# Side-chain replacements in a minibinder against ribosomal protein eL18

The starting design is a 65-residue minibinder directed at eL18, a protein of the large ribosomal subunit.

Target sequence: MVTLSHKITGPSNFYVRKLIRDLWKTKRNIWRQISKKLSGSRKNRVEANLKRINNKTQEGDVIVIPGKVLGNGTLDHRVTIACLDCSRNAREKITNSGSTLLSIEELLAENPEGSGVKIFY

Starting design: DDDDELSLRYLARAYAKVARRKFPGAGRRELRRLIREGFYRFLRRYFPDLSDRAVRRGMRAVAQQ

The predicted pose of the binder on its target:
């Protein structure tokens, strides 16, 4: 049994702590699942490069990544990507491909029901 | 408390940003009305446990966006 709560400190950790709380406060399963994933150990957060995203998504997909997007690879179709963090290289490639990059709270604001949203692991 | 206010500011900023993208042709006053009314319904529907005070703080935050 894990008896210790994980600790979140600093400004970026403060932001993530608030996001975890906001996502949990919704009455929607998808946002609560993301909240749970972000609440776990930081080592368990997703790191996804564009090659893996490209291989596992299709044109028009909307995904939420509870973690960071890295710049290795390219996107050859349009995807809406919500993530916690994104490298500069990845951000440029996503934008140049015509894809959409959002914060998780922006996706929540745009689609609070979570319809059609896929959690990317 | 201050943590609750900060959270609502992040949500308000995100909501306003999404609204501007969705209604690029709207005038400033019309957009402000759409955002205010939409954010109130958003908070009441998806954050039902927020106190009336927290909702009022959120409405002030979105008005500043």

All structures and changes in binding described here are computed, and none is measured.

The binder's N-terminal loop lies against target F14, K18, R21 and D22. Its first helix runs from target Y15 to the acidic patch of E105, E106 and E110. Binder F42 and Y46, in the second helix, cover target P112 and its neighbours, while F47 in the following loop rests on target D22, K25 and T26. Each mutant is compared with the parent sequence, meaning the best design up to that point.

## The contacts around target K18 and D22

The first mutant is F47Y, at the binder phenylalanine that packs on target D22, K25 and T26. The replacement is predicted to be beneficial and enters the parent sequence. Tyrosine keeps the packing and gains a hydrogen bond to the backbone of target D22, so the hydroxyl probably helps by anchoring a ring that already fits.

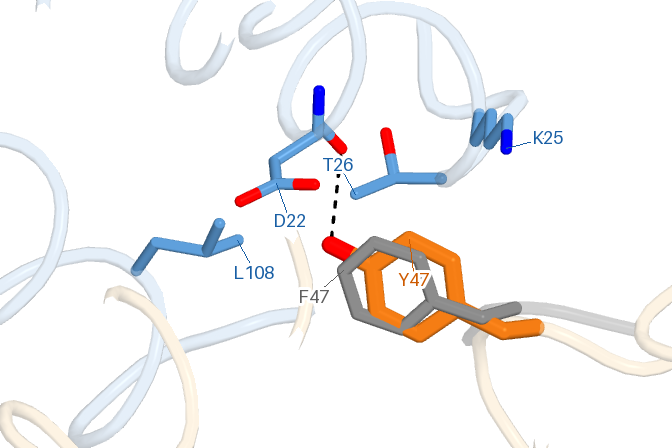
F47Y near target D22, K25, T26 and L108, with the old side chain gray, the new one orange and target residues blue. Here and below, any dashes link polar atoms that lie close in one sampled model; some don't hold up in repeat predictions, and the text doesn't count them.

D3S/Y47A replaces that tyrosine along with binder D3, which forms a salt bridge and a backbone hydrogen bond with target K18. A much weaker binder is expected. No reliable pose emerges, plausibly because both a charge pair and an aromatic contact are removed, though their shares cannot be separated.

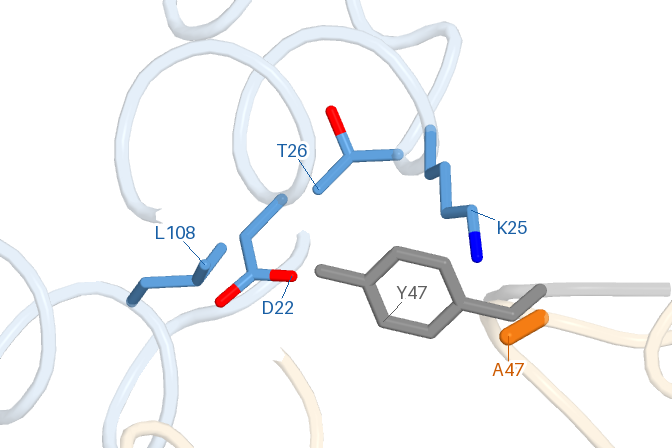
Y47A beside target D22, K25, T26 and L108.

L11A shortens a first-helix leucine that only grazes target D22 and L108. It is predicted to be strongly deleterious. Alanine makes no lasting target contact, and binder Y47 loses its hydrogen bond to target D22. The leucine may therefore matter as support for neighbouring side chains more than its own light contacts suggest.

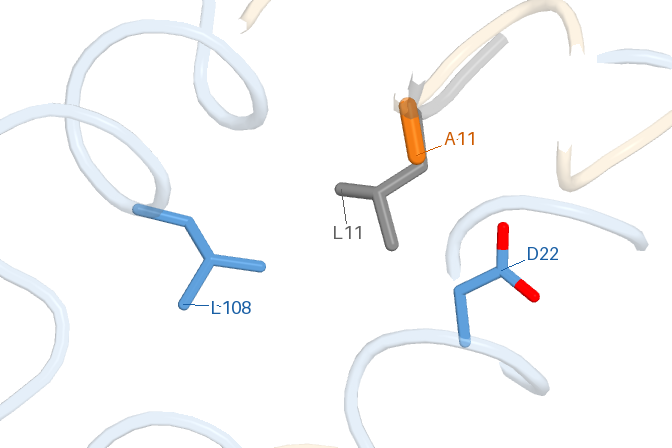
L11A with target D22 and L108.

D3W/Y47H/D49Q alters the binder residues that engage target K18 and D22, together with D49, which pairs with target K27. This mutant is expected to bind far more weakly, and its placement is uncertain. Losing acidic partners for the target lysines could contribute, as could the smaller, more polar ring at position 47.

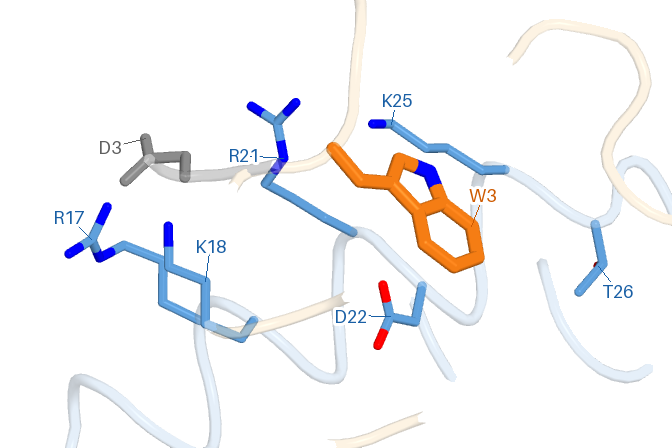
D3W laid onto the earlier pose, near target R17, K18, R21 and D22.

## The first helix and its neighbours

In S7P/K17P/Y47F, the binder gives up a serine that brushes target K18 and D22, a lysine salt-bridged to target E106, and the hydroxyl of Y47. The combination is predicted to be highly deleterious. The binder adopts a different pose, with P7 on target I20 and W24, F47 on target R17, and P17 without a steady partner. Proline lacks a backbone NH and may disrupt the first helix, although no replacement is isolated here.

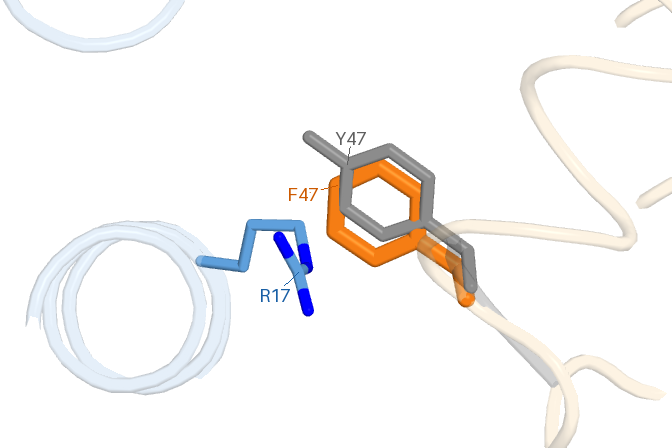
Y47F near target R17, with the old binder laid onto the new pose.

A14K/F42L changes binder A14, which packs on target E105 and E106, and F42, which covers target A109 and P112. The prediction is for a much weaker binder, with no dependable pose. Although lysine complements the glutamates in charge, it may be too long for a site that alanine fills, and leucine may not reproduce the ring's packing.

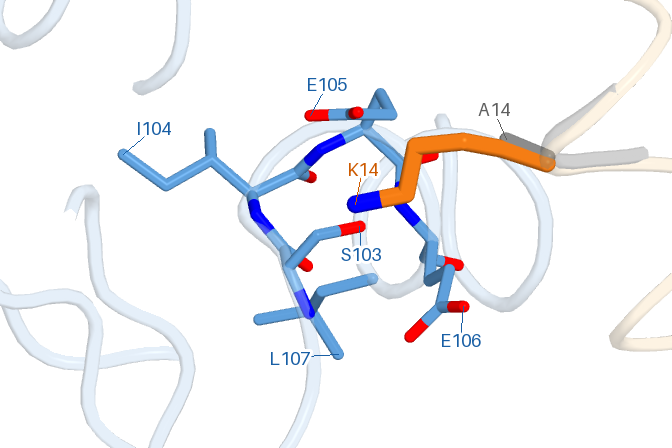
A14K laid onto the earlier pose, beside target residues S103 to L107.

Y10R/F23H replaces a binder tyrosine lying on target F14, Y15 and K18, and a loop phenylalanine with no steady target contact. It is expected to be a stronger binder and becomes the parent sequence. R10 still packs on target Y15 and adds a salt bridge to target E105, while binder R21 gains one to target E110. H23 stays clear of the target. Better charge pairing with the acidic patch is a plausible explanation, but an indirect effect of H23 remains possible.

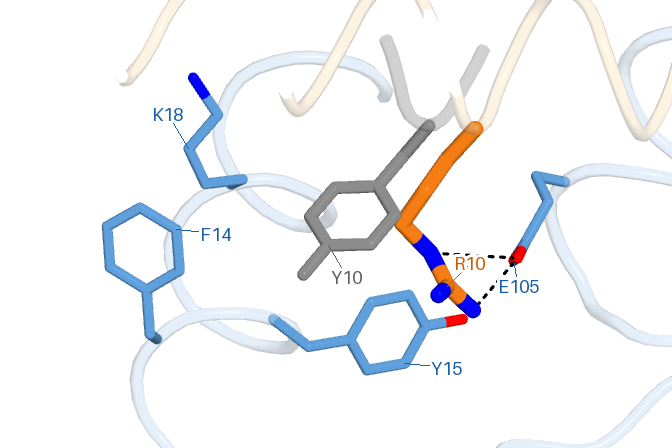
Y10R among target F14, Y15, K18 and E105.

## The loops facing the target's N-terminal region

E5N removes a charge from a binder loop residue that has no lasting target contact. The replacement is predicted to be neutral and is not retained. Asparagine also finds no partner, and binder D3 loses its backbone hydrogen bond to target K18, which suggests that this bond contributes little.

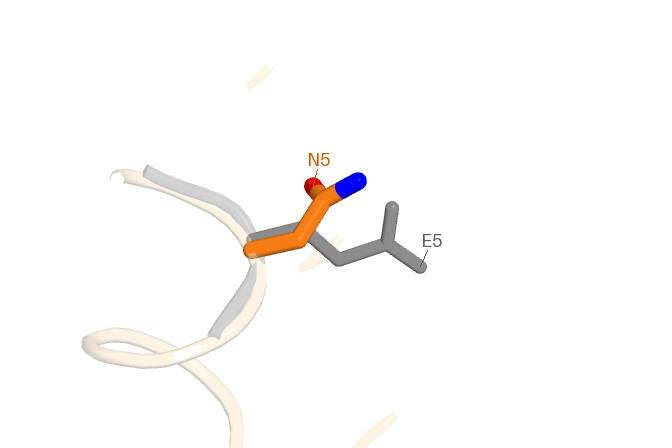
E5N, with no target residue close enough to be drawn.

Y47L puts an aliphatic side chain in place of the binder tyrosine that hydrogen-bonds to target D22 and packs on D22, K25 and T26. A weaker binder is expected. Leucine still touches target D22 and K25 but loses T26 and the hydrogen bond, so hydrophobicity alone appears insufficient here.

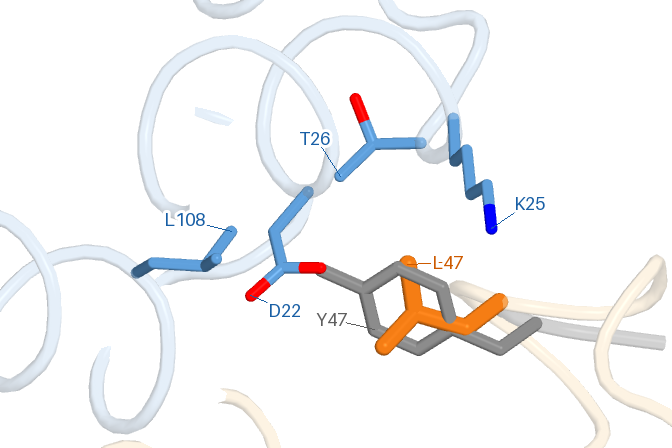
Y47L against target D22, K25, T26 and L108.

R10Y/A19L/Y47F removes the binder arginine paired with target E105, enlarges an alanine with no steady target contact, and takes the hydroxyl off Y47. Together these are predicted to be deleterious. Y10 packs on target Y15 and K18, L19 finds no partner, and F47 keeps its packing without the hydrogen bond. The result agrees with the earlier preference for tyrosine at position 47, though the other replacements may contribute.

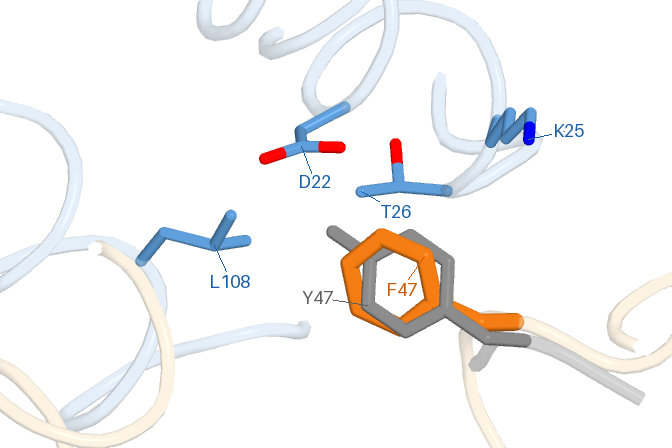
Y47F with target D22, K25, T26 and L108.

## The surface around target E106 and A109

V18I/F42L alters binder V18, which sits on target E106 and E110, and F42, which lies over target A109 and P112. The mutant is expected to be a far weaker binder. Isoleucine keeps the valine's contacts, whereas leucine loses P112 and only skims A109. Both mutants containing F42L fare poorly, which points to the lost ring, although crowding by I18 cannot be excluded.

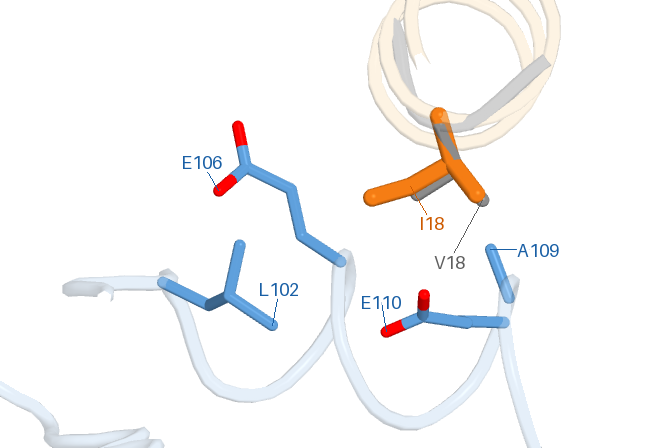
V18I near target L102, E106, A109 and E110.

## The N-terminal loop and both helices

L6V/R10Y replaces binder L6, which packs on target F14, and R10, which contacts target Y15 and E105. The pair is predicted to be neutral, and the parent sequence stays unchanged. V6 shifts to target K25, while Y10 packs on target Y15 and K18 without a salt bridge. Either the replacements offset each other or arginine at position 10 matters less than its charge pair implies.

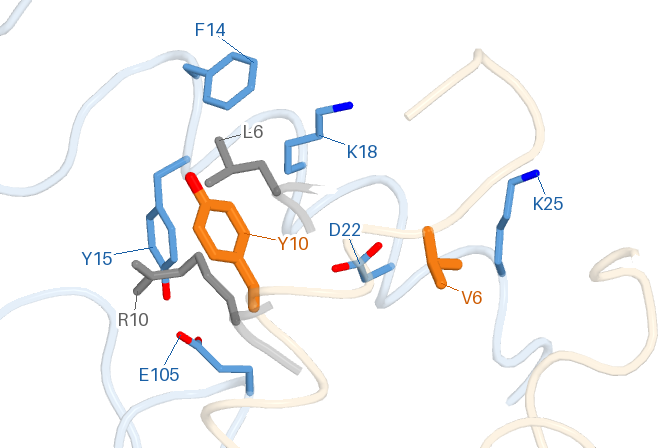
R10Y and L6V with target F14, Y15, K18, D22, K25 and E105.

L6V/Y15W/K17R combines the same replacement of the leucine on target F14 with changes to binder Y15, which packs on target A109, and K17, which pairs with target E106. A stronger binder is expected, and all three replacements are carried forward. W15 and R17 keep their predecessors' partners, and V6 lightly touches target R21, D22 and K25. Binder S7 gains a backbone hydrogen bond to target D22, D3 loses its own to target K18, and F42 trades target A109 for L108. The larger ring, the arginine or the reseated loop could each account for the gain.

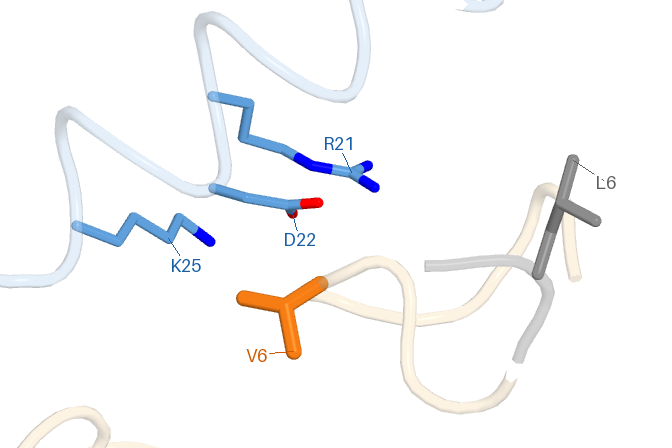
L6V near target R21, D22 and K25, with the old binder laid onto the new pose.

S7W/K22H/R45S affects binder S7, now hydrogen-bonded to target R21 and D22, and K22, which just reaches target E110. It also removes R45, which pairs with target E113 but lies near the like-charged target R28. The mutant is predicted to be strongly deleterious and has no trustworthy pose. Tryptophan may not fit the serine's polar site, and any relief of repulsion at position 45 comes at the cost of a salt bridge.

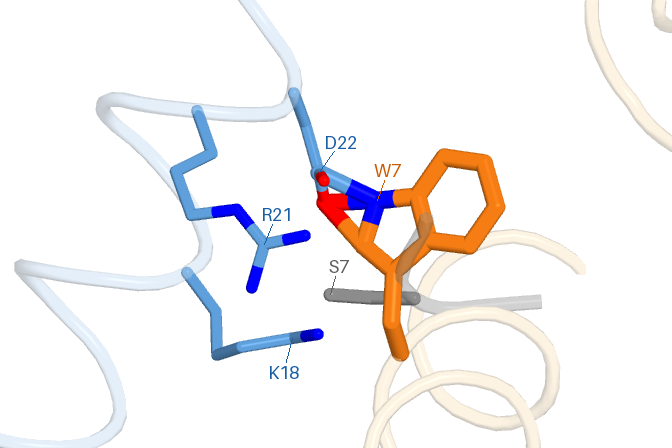
S7W beside target K18, R21 and D22.

W15I/V18H replaces the binder tryptophan on target A109 and the valine on target E106 and E110. Binding is expected to be much weaker, and the complex cannot be placed with confidence. Shrinking one side chain while making its neighbour larger and more polar probably spoils the fit of this helix face.

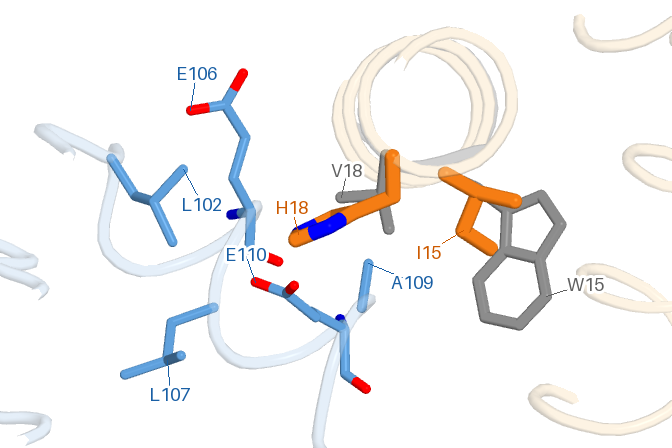
V18H and W15I laid onto the earlier pose, near target L102, E106, L107, A109 and E110.

E5R/Y46D reverses the charge of binder E5, whose backbone now hydrogen-bonds to target R21. It also replaces Y46, which packs on target R28, P112 and E113 and hydrogen-bonds to E113. The predicted effect is severely deleterious, leaving no reliable pose. Aspartate would remove a broad aromatic contact and put negative charge beside target E113, while the new arginine might be repelled by target R21.

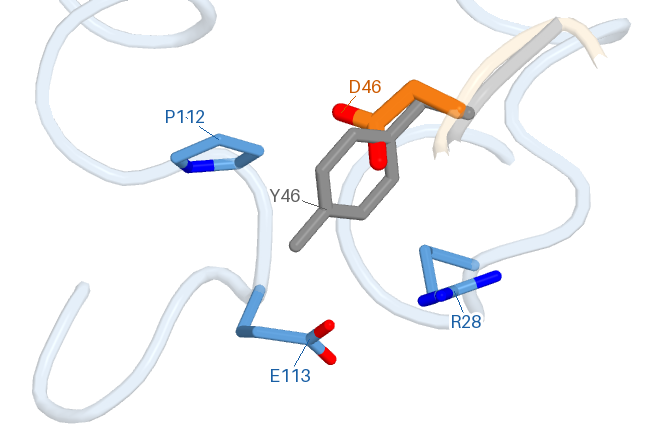
Y46D laid onto the earlier pose, with target R28, P112 and E113.

V6Y enlarges the binder valine that lightly touches target R21, D22 and K25. It is predicted to be neutral and is not kept. Tyrosine packs on target F14, Y15 and K18, and binder D4 and R10 form salt bridges to target K18 and E105, respectively. Binder S7 loses its backbone hydrogen bond to target D22, so the loop seems to exchange one arrangement for a comparable one.

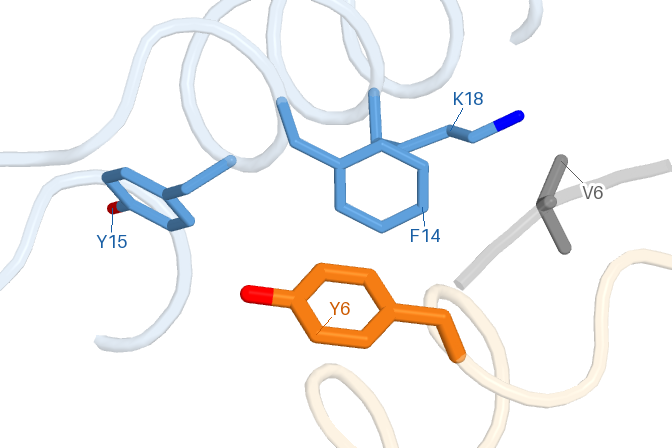
V6Y near target F14, Y15 and K18, with the old binder laid onto the new pose.

## What the predictions favor

The best design carries L6V/Y10R/Y15W/K17R/F23H/F47Y. It is expected to be a much stronger binder than the starting design, and its interface is modelled with confidence.

Final design: DDDDEVSLRRLARAWARVARRKHPGAGRRELRRLIREGFYRFLRRYYPDLSDRAVRRGMRAVAQQ

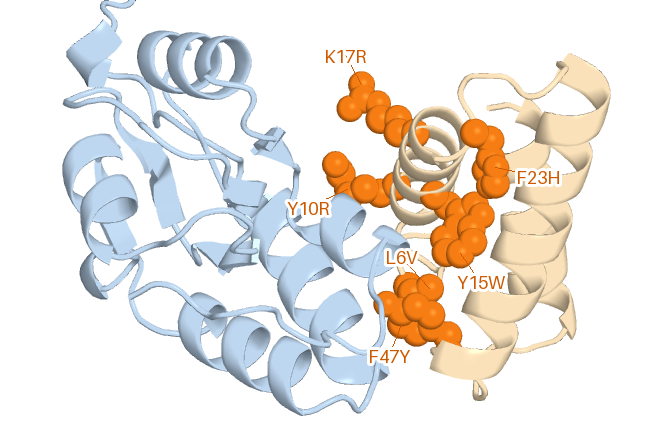
The final complex, with the target pale blue, the binder pale orange and side chains that differ from the start as orange spheres.

The clearest predicted preferences come from single replacements. Binder position 47 favors tyrosine over phenylalanine or leucine, apparently because it both covers target D22, K25 and T26 and bonds to the D22 backbone. Position 11 favors leucine over alanine despite its slight contact with the target.

Evidence from combined replacements is less certain. It favors aromatic side chains at binder positions 15, 42 and 46, over target L108, A109 and P112, and compact ones at 14 and 18, against the glutamates. A small polar residue at position 7 suits target R21 and D22. The best design also pairs binder R17 with target E106, R45 with E113, and D49 with K27. Positions 5, 6 and 10 appear more tolerant.

The predictions argue against proline in the first helix, bulky side chains at binder positions 7 and 14, and loss of the aromatic rings that carry the interface.